# Binding along the sheet of a Syntrophobacterales thioesterase

A surface built largely from β-strands poses an awkward chemical problem. Polar backbone, charged side chains and greasy patches lie close together, and a binder must compensate for the water it strips from each polar group. This site, on a thioesterase from Syntrophobacterales, was such a surface, bordered by a helix and a loop.

Target sequence: MMTSTEPSLAEYPVVIELPVLWGQMDAFQHVNNTVYFRFFESARIAYGDRIGTHEFMRTTGIGPILAATSCRFLKPLRYPDTVLVGCRTLRLEAAVMDQEYAVFSRRQQRLAATGTGQVVAYDYQRLKKSAYPEELLERVRRLEHL

The starting minibinder, 86 residues long, had no convincing docked arrangement: DDDEEDVPVLSVEVVRLPDGEVFVYVQIEPDPDDPDVMKEIIPLVMSEAEYRRANKDGYTFRLRLANGSLVTALVKNNEVRVKRKR

Predicted complex (target, then binder):
Amino acid sequence: MMTSTEPSLAEYPVVIELPVLWGQMDAFQHVNNTVYFRFFESARIAYGDRIGTHEFMRTTGIGPILAATSCRFLKPLRYPDTVLVGCRTLRLEAAVMDQEYAVFSRRQQRLAATGTGQVVAYDYQRLKKSAYPEELLERVRRLEHL
Amino acid sequence: DDDEEDVPVLSVEVVRLPDGEVFVYVQIEPDPDDPDVMKEIIPLVMSEAEYRRANKDGYTFRLRLANGSLVTALVKNNEVRVKRKR
Repeated sequence: MMTSTEPSLAEYPVVIELPVLWGQMDAFQHVNNTVYFRFFESARIAYGDRIGTHEFMRTTGIGPILAATSCRFLKPLRYPDTVLVGCRTLRLEAAVMDQEYAVFSRRQQRLAATGTGQVVAYDYQRLKKSAYPEELLERVRRLEHL
Repeated sequence: DDDEEDVPVLSVEVVRLPDGEVFVYVQIEPDPDDPDVMKEIIPLVMSEAEYRRANKDGYTFRLRLANGSLVTALVKNNEVRVKRKR
């Protein structure tokens, strides 16, 4: 039975490709749970590159910090494999991006995981929460058609 | 509250990083209406000082899961309690 709630990678403006490495597996011969959060992190960084996060961080000192994340594990991953990892922002506020991630297994031809990330604006010079630069918010809105 | 329901917490693992960050990995029972989900894990990220303060006074994280549901995770007394909003 086809699931009606499984997202398509076409819905993600940023998708990266990562190899599953032998050393990422644990004693049970599946990719360790913590690696899935690393996949999300890599996609989140690529998303940041698309919207120019590093430039805003350099000029304003304000950038993202992850406050909370989640992962729904749908299929175990094993070496060898290649995953496609999507990142999108479903909800955007002045100080918060609520992001969603998807991990697609090429070997299994299935979504292996989905996840979320609450990414808050942080002032790294003053070491406190902040708001995102307006131009960065506009780039996210444009990228996500919000 | 009839808008929220308790979510069984299956495990909590606290990982302290050298830079002073604390990751609290909370494994919850997946939504029974989504049978394809094998397990669901929510890392809560905070500083060591924030973790100590949360355990003393309580602190609630709010997070939207991938299926759209809102969850709250209360950290207090070295425990985590999770509720899902329908």

All structures and outcomes here came from computation, with no affinity measured. Each variant was made from the best design up to that point, the parent sequence, and compared with it.

## The loop at binder position 67

The binder was first changed by Asn67Asp, and predicted binding improved. The model now settled on a pose, with Asp67 grazing target Arg72. A carboxylate plausibly suited that positive neighbor, though so light a contact hardly explained the whole gain. This became the parent sequence.

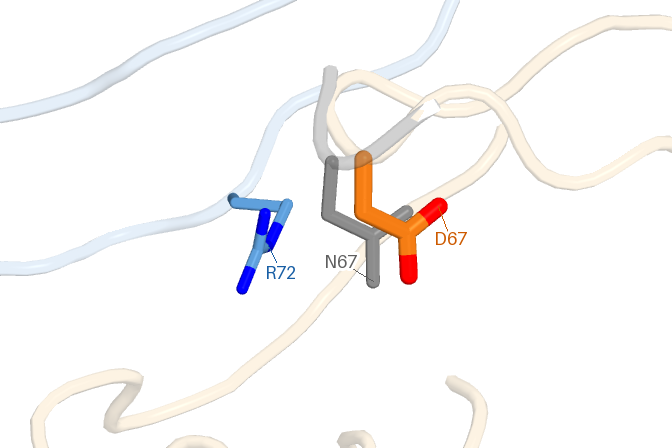
Asn67Asp beside target Arg72, with the old side chain gray, the new one orange and target residues blue, as in all the close-ups. Each close-up shows one of several predicted models, with close polar atoms joined by dashes; only those that persist from model to model count as bonds in the text.

## Binder strands and loops facing the helix and sheet

The binder bearing Lys39Gln was predicted to engage the target far less tightly than its parent. Lys39, on the third strand, had hydrogen-bonded to target Asn33 and lain against target Phe73, pairing with its backbone. Glutamine could in principle do the same, so the contacts did not explain why no reliable pose remained.

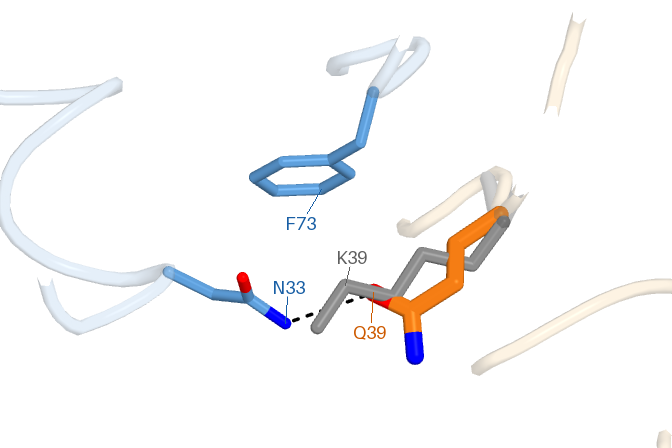
Lys39Gln with target Asn33 and Phe73.

With Tyr25Val and Lys39Leu together, computed binding fell sharply and docking became uncertain. Tyr25, on the second strand, had rested on target Thr34. Valine has less reach, and leucine has no side-chain group to hydrogen-bond with target Asn33, but the blame could not be divided.

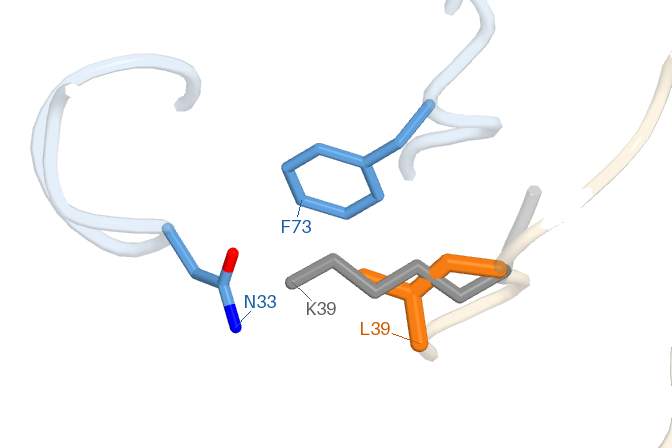
Lys39Leu, laid onto the earlier design's pose, with target Asn33 and Phe73.

As a variant of the parent sequence, Arg64Gln was a weaker binder in the model. Arg64, on the fourth strand, had packed against target Arg91 despite their like charges. Glutamine kept a backbone hydrogen bond to target Thr116 but lost that packing, which apparently outweighed any repulsion.

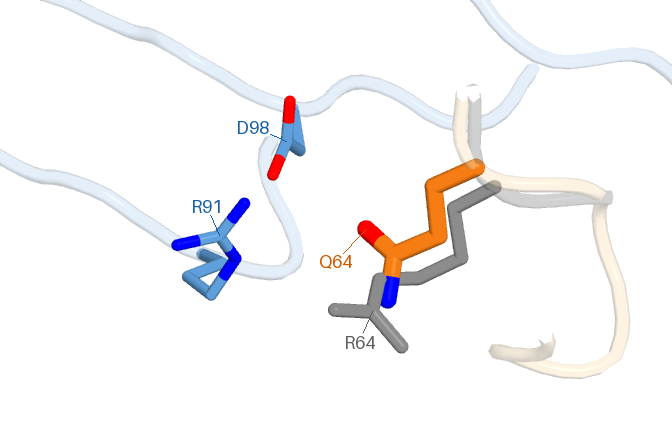
Arg64Gln with target Arg91 and Asp98.

The binder was next altered by Val37Phe, and its predicted grip loosened greatly. This loop valine had nestled against target Arg72 and Leu74. With phenylalanine there was no trustworthy pose, perhaps because the ring was too bulky.

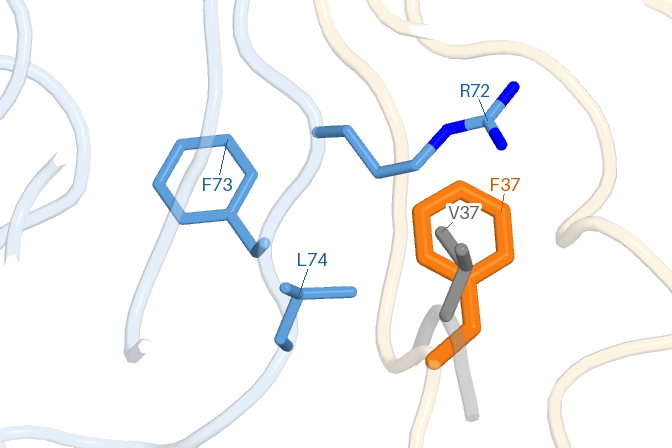
Val37Phe with target Arg72, Phe73 and Leu74.

Tyr25Phe brought an impairment in predicted binding. The tyrosine had leaned on target Thr34, and removing just its hydroxyl left the placement uncertain. No hydrogen bond to the target had been seen from that group, so the cause was unclear.

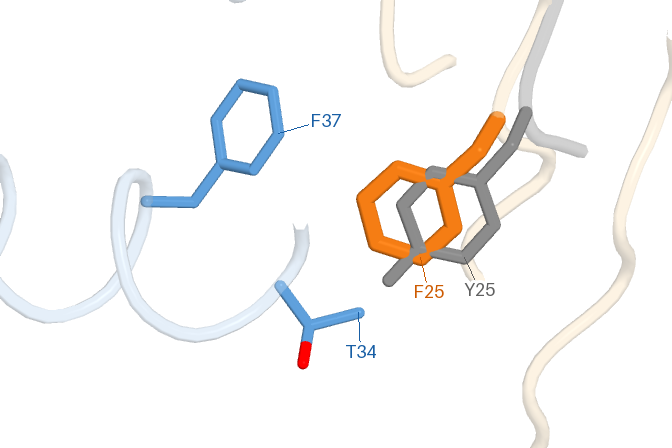
Tyr25Phe with target Thr34 and Phe37.

## Acidic side chains around target Arg72

The binder carrying Asp67Glu was expected to hold the target about as tightly as its parent. The longer side chain turned a glancing contact with target Arg72 into a salt bridge, while binder Arg64 lost its backbone hydrogen bond to target Thr116. The two effects may have canceled, and Asp67 stayed.

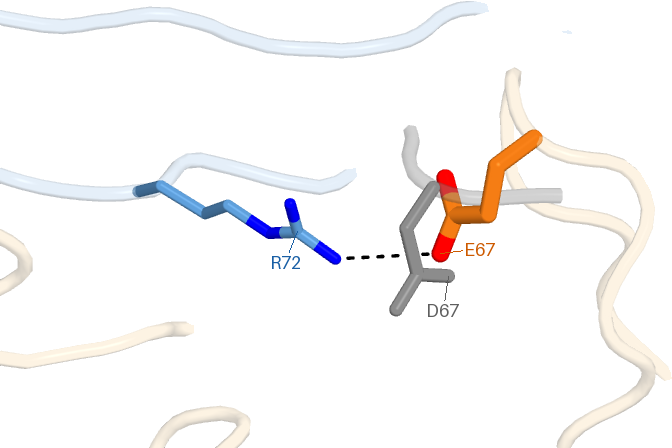
Asp67Glu with target Arg72, the old binder laid onto the new pose.

For Asp34Glu with Glu40Asp, modelled binding went down steeply, leaving no dependable pose. Loop residue Asp34 had formed a salt bridge with target Arg72, and Glu40, on the third strand, had packed against the same arginine. Both charges were conserved, which suggested that reach mattered at one or both positions.

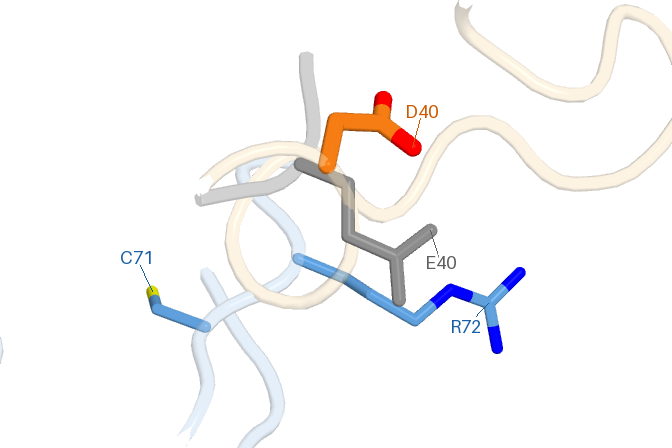
Glu40Asp, laid onto the earlier design's pose, with target Cys71 and Arg72.

## The fourth strand and its neighbor

Leu63His was a stronger predicted binder than its parent. Leucine had only brushed target Ala68, Thr69 and Ser70, whereas histidine packed against target Ala68, Thr69 and Thr116 and hydrogen-bonded to the last. A flat, polar ring seemed to suit this threonine-lined patch. Binder Glu40 also took over the salt bridge to target Arg72 from Asp34, and binder Arg64 lost its backbone bond to target Thr116. His63 joined the parent sequence.

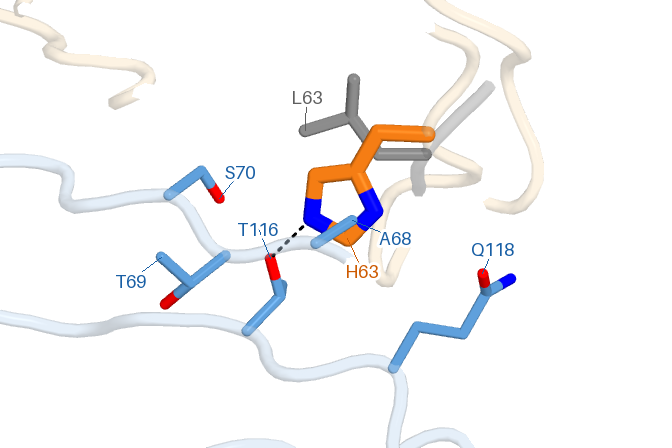
Leu63His with target Ala68, Thr69, Ser70, Thr116 and Gln118.

Altered by Lys39Glu, the binder lost much of its computed grip. The lysine's contacts with target Asn33 and Phe73 gave way to an unresolved pose. Charge reversal might have contributed, but neutral glutamine had also fared badly, so this interface seemed sensitive to losing lysine itself.

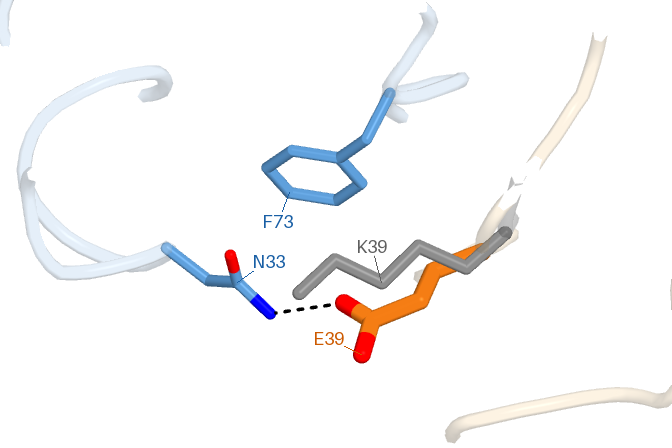
Lys39Glu with target Asn33 and Phe73.

The swap Arg64Tyr impaired predicted binding. Tyrosine only skimmed target Arg91 and Thr116, although binder Asp34 regained its salt bridge to target Arg72. As with glutamine, the likely cost was the lost packing against target Arg91.

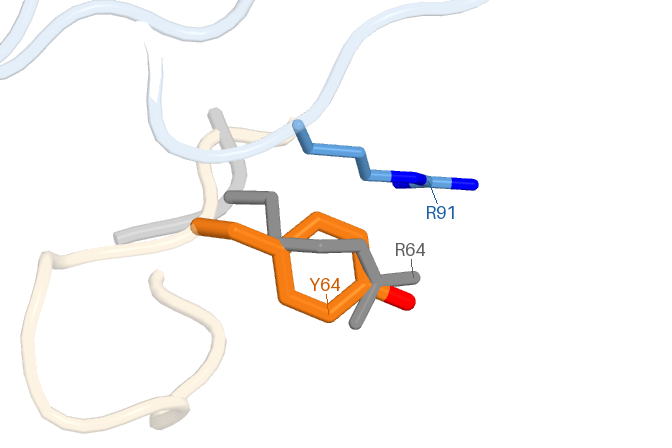
Arg64Tyr with target Arg91.

The binder bearing Lys39Asp and Arg64Gln engaged the target far less tightly in the prediction, and could not be placed with confidence. It gave up both the lysine next to target Asn33 and Phe73 and the arginine against target Arg91. Earlier swaps at each position had been costly, so both may have contributed.

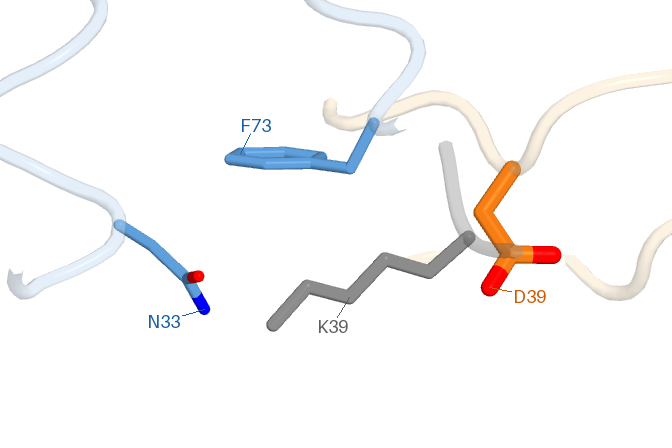
Lys39Asp, laid onto the earlier design's pose, with target Asn33 and Phe73.

## Nonpolar contacts near the target's phenylalanines

With Ile41Ala and Ala66Phe, predicted binding dropped heavily and no clear pose emerged. Ile41, on the third strand, had packed against target Asn33, Phe37 and Phe73 while pairing with the backbone of target Cys71. Loop residue Ala66 had rested on target Glu100. A cavity at one position or crowding at the other could have been responsible.

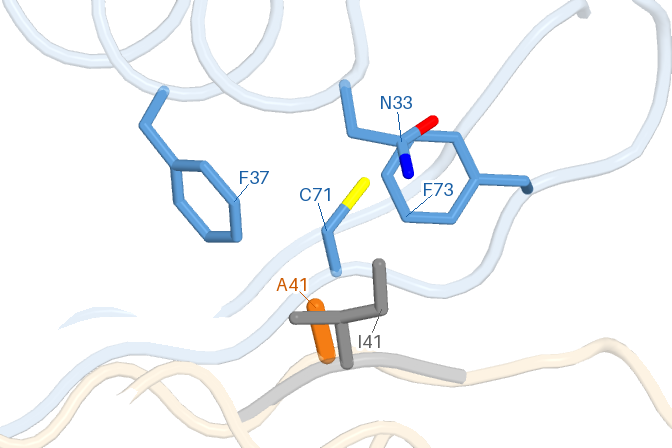
Ile41Ala, laid onto the earlier design's pose, with target Asn33, Phe37, Cys71 and Phe73.

The variant combining Asp34Asn and Val37Gly was a much weaker binder by computation, without a settled pose. Asp34 had been in only light contact with target Arg72, while Val37 had packed on target Arg72 and Leu74. Glycine would remove that packing and loosen the loop, though the lost charge could also have mattered.

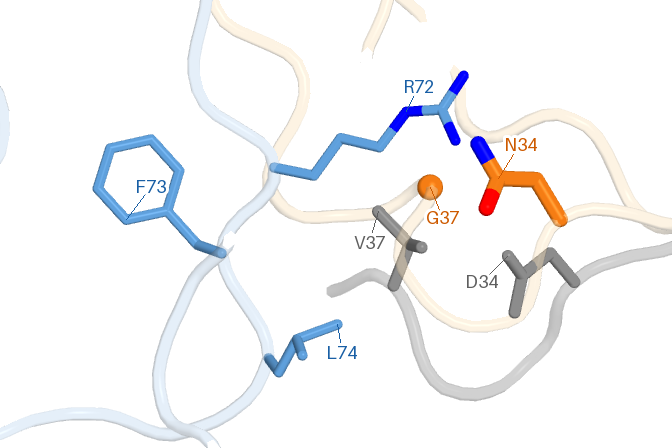
Val37Gly and Asp34Asn, laid onto the earlier design's pose, with target Arg72, Phe73 and Leu74.

The binder was then altered by Ile41Thr alone, and its predicted grip slackened severely, with docking again uncertain. Threonine kept the β-branch but would bring a smaller, polar side chain to target Phe37 and Phe73. The position evidently wanted hydrophobic bulk, which also fitted the variant containing alanine there.

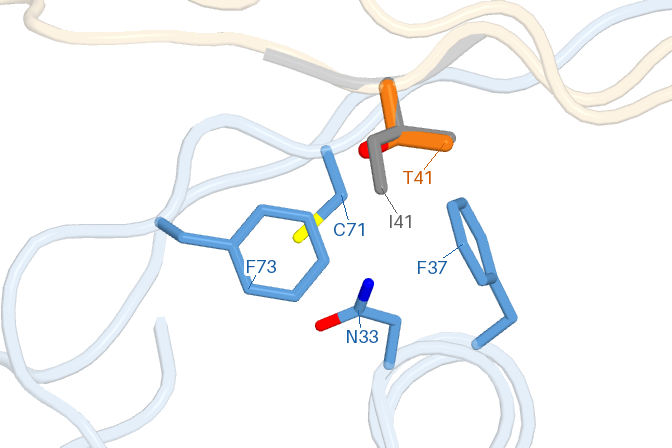
Ile41Thr, laid onto the earlier design's pose, with target Asn33, Phe37, Cys71 and Phe73.

## Along the paired strands

Glu21Lys with Pro43Asn produced a large enhancement in predicted binding. Position 21, on the second strand, made no persistent target contact before or after. Pro43 had packed on target Phe37 and Thr69, whereas Asn43 paired with the backbone of Thr69. Farther along, binder Val45 now paired with target Ala67 and packed on target Leu66. Binder Asp34 recovered its salt bridge to target Arg72, and binder Tyr25 left target Thr34.

Proline lacks an amide hydrogen, so replacing it probably let the shared sheet extend, although neither swap was tested alone. Both entered the parent sequence.

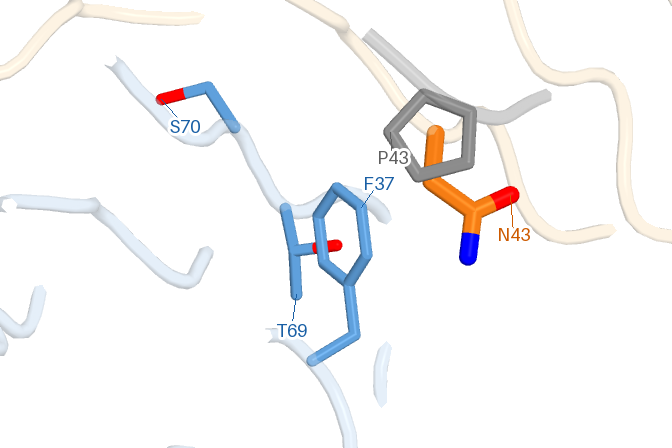
Pro43Asn with target Phe37, Thr69 and Ser70.

The binder bearing Lys39Gln and His63Leu was predicted to bind about as tightly as this parent. Gln39 reproduced the lysine's contacts with target Asn33 and Phe73. Leu63 packed only on target Ala68, losing the hydrogen bond to target Thr116. Binder Glu40 and Asp67 lost their salt bridges to target Arg72, while binder Asn43 gained packing on target Thr69, and binder Ala66 on target Arg72 and Thr114. The longer strand pairing may have cushioned substitutions that mattered in earlier backgrounds. Neither swap was kept.

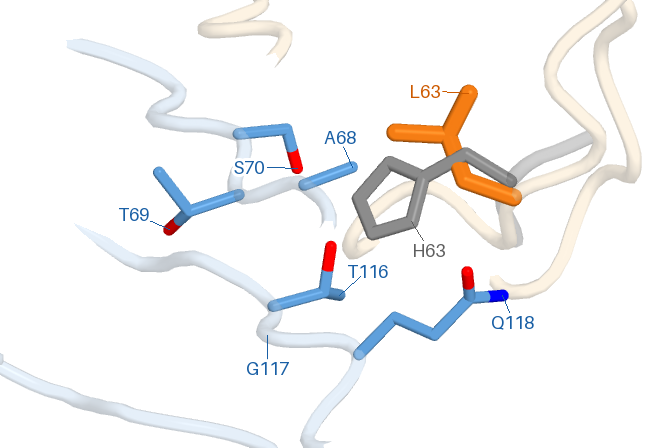
His63Leu with target Ala68, Thr69, Ser70, Thr116, Gly117 and Gln118.

## What the target asked of a binder

The best design carried Glu21Lys, Pro43Asn, Leu63His and Asn67Asp, had a confidently modelled interface, and was predicted to bind far better than the start.

Its sequence: DDDEEDVPVLSVEVVRLPDGKVFVYVQIEPDPDDPDVMKEIINLVMSEAEYRRANKDGYTFRHRLADGSLVTALVKNNEVRVKRKR

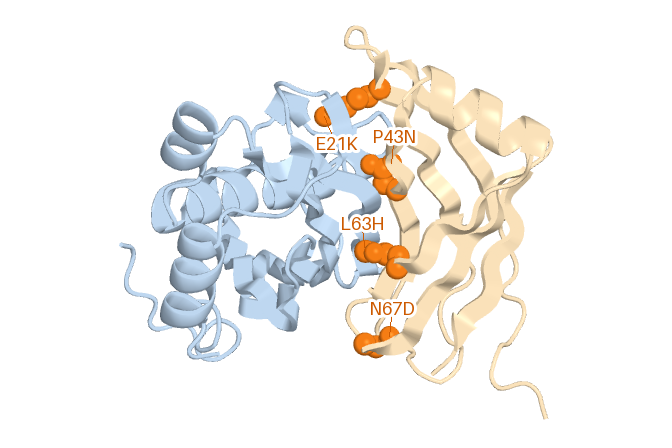
The final complex, with the target pale blue, the binder pale orange and side chains that differ from the start as orange spheres.

Above all, the predictions favored a long backbone pairing, with binder residues 38, 39, 41, 43 and 45 running along the target strand from Phe73 to Ala67. That called for a free backbone amide at 43 and a hydrophobe like isoleucine at 41, against target Phe37 and Phe73. Lysine was the safest choice at 39, with glutamine tolerated only in the variant with extended pairing.

Around this strand, they favored acidic binder residues at 34, 40 and 67 near target Arg72, a compact valine at 37, and tyrosine at 25, which finally rested on target Phe37. On the fourth strand, they preferred arginine at 64 against target Arg91 and, at least before the pairing lengthened, histidine at 63 against target Thr116.

They argued against proline in the pairing strand, a small or polar residue at 41, a bulky ring at 37, an acid at 39, and replacing Arg64 merely because it faced a like charge.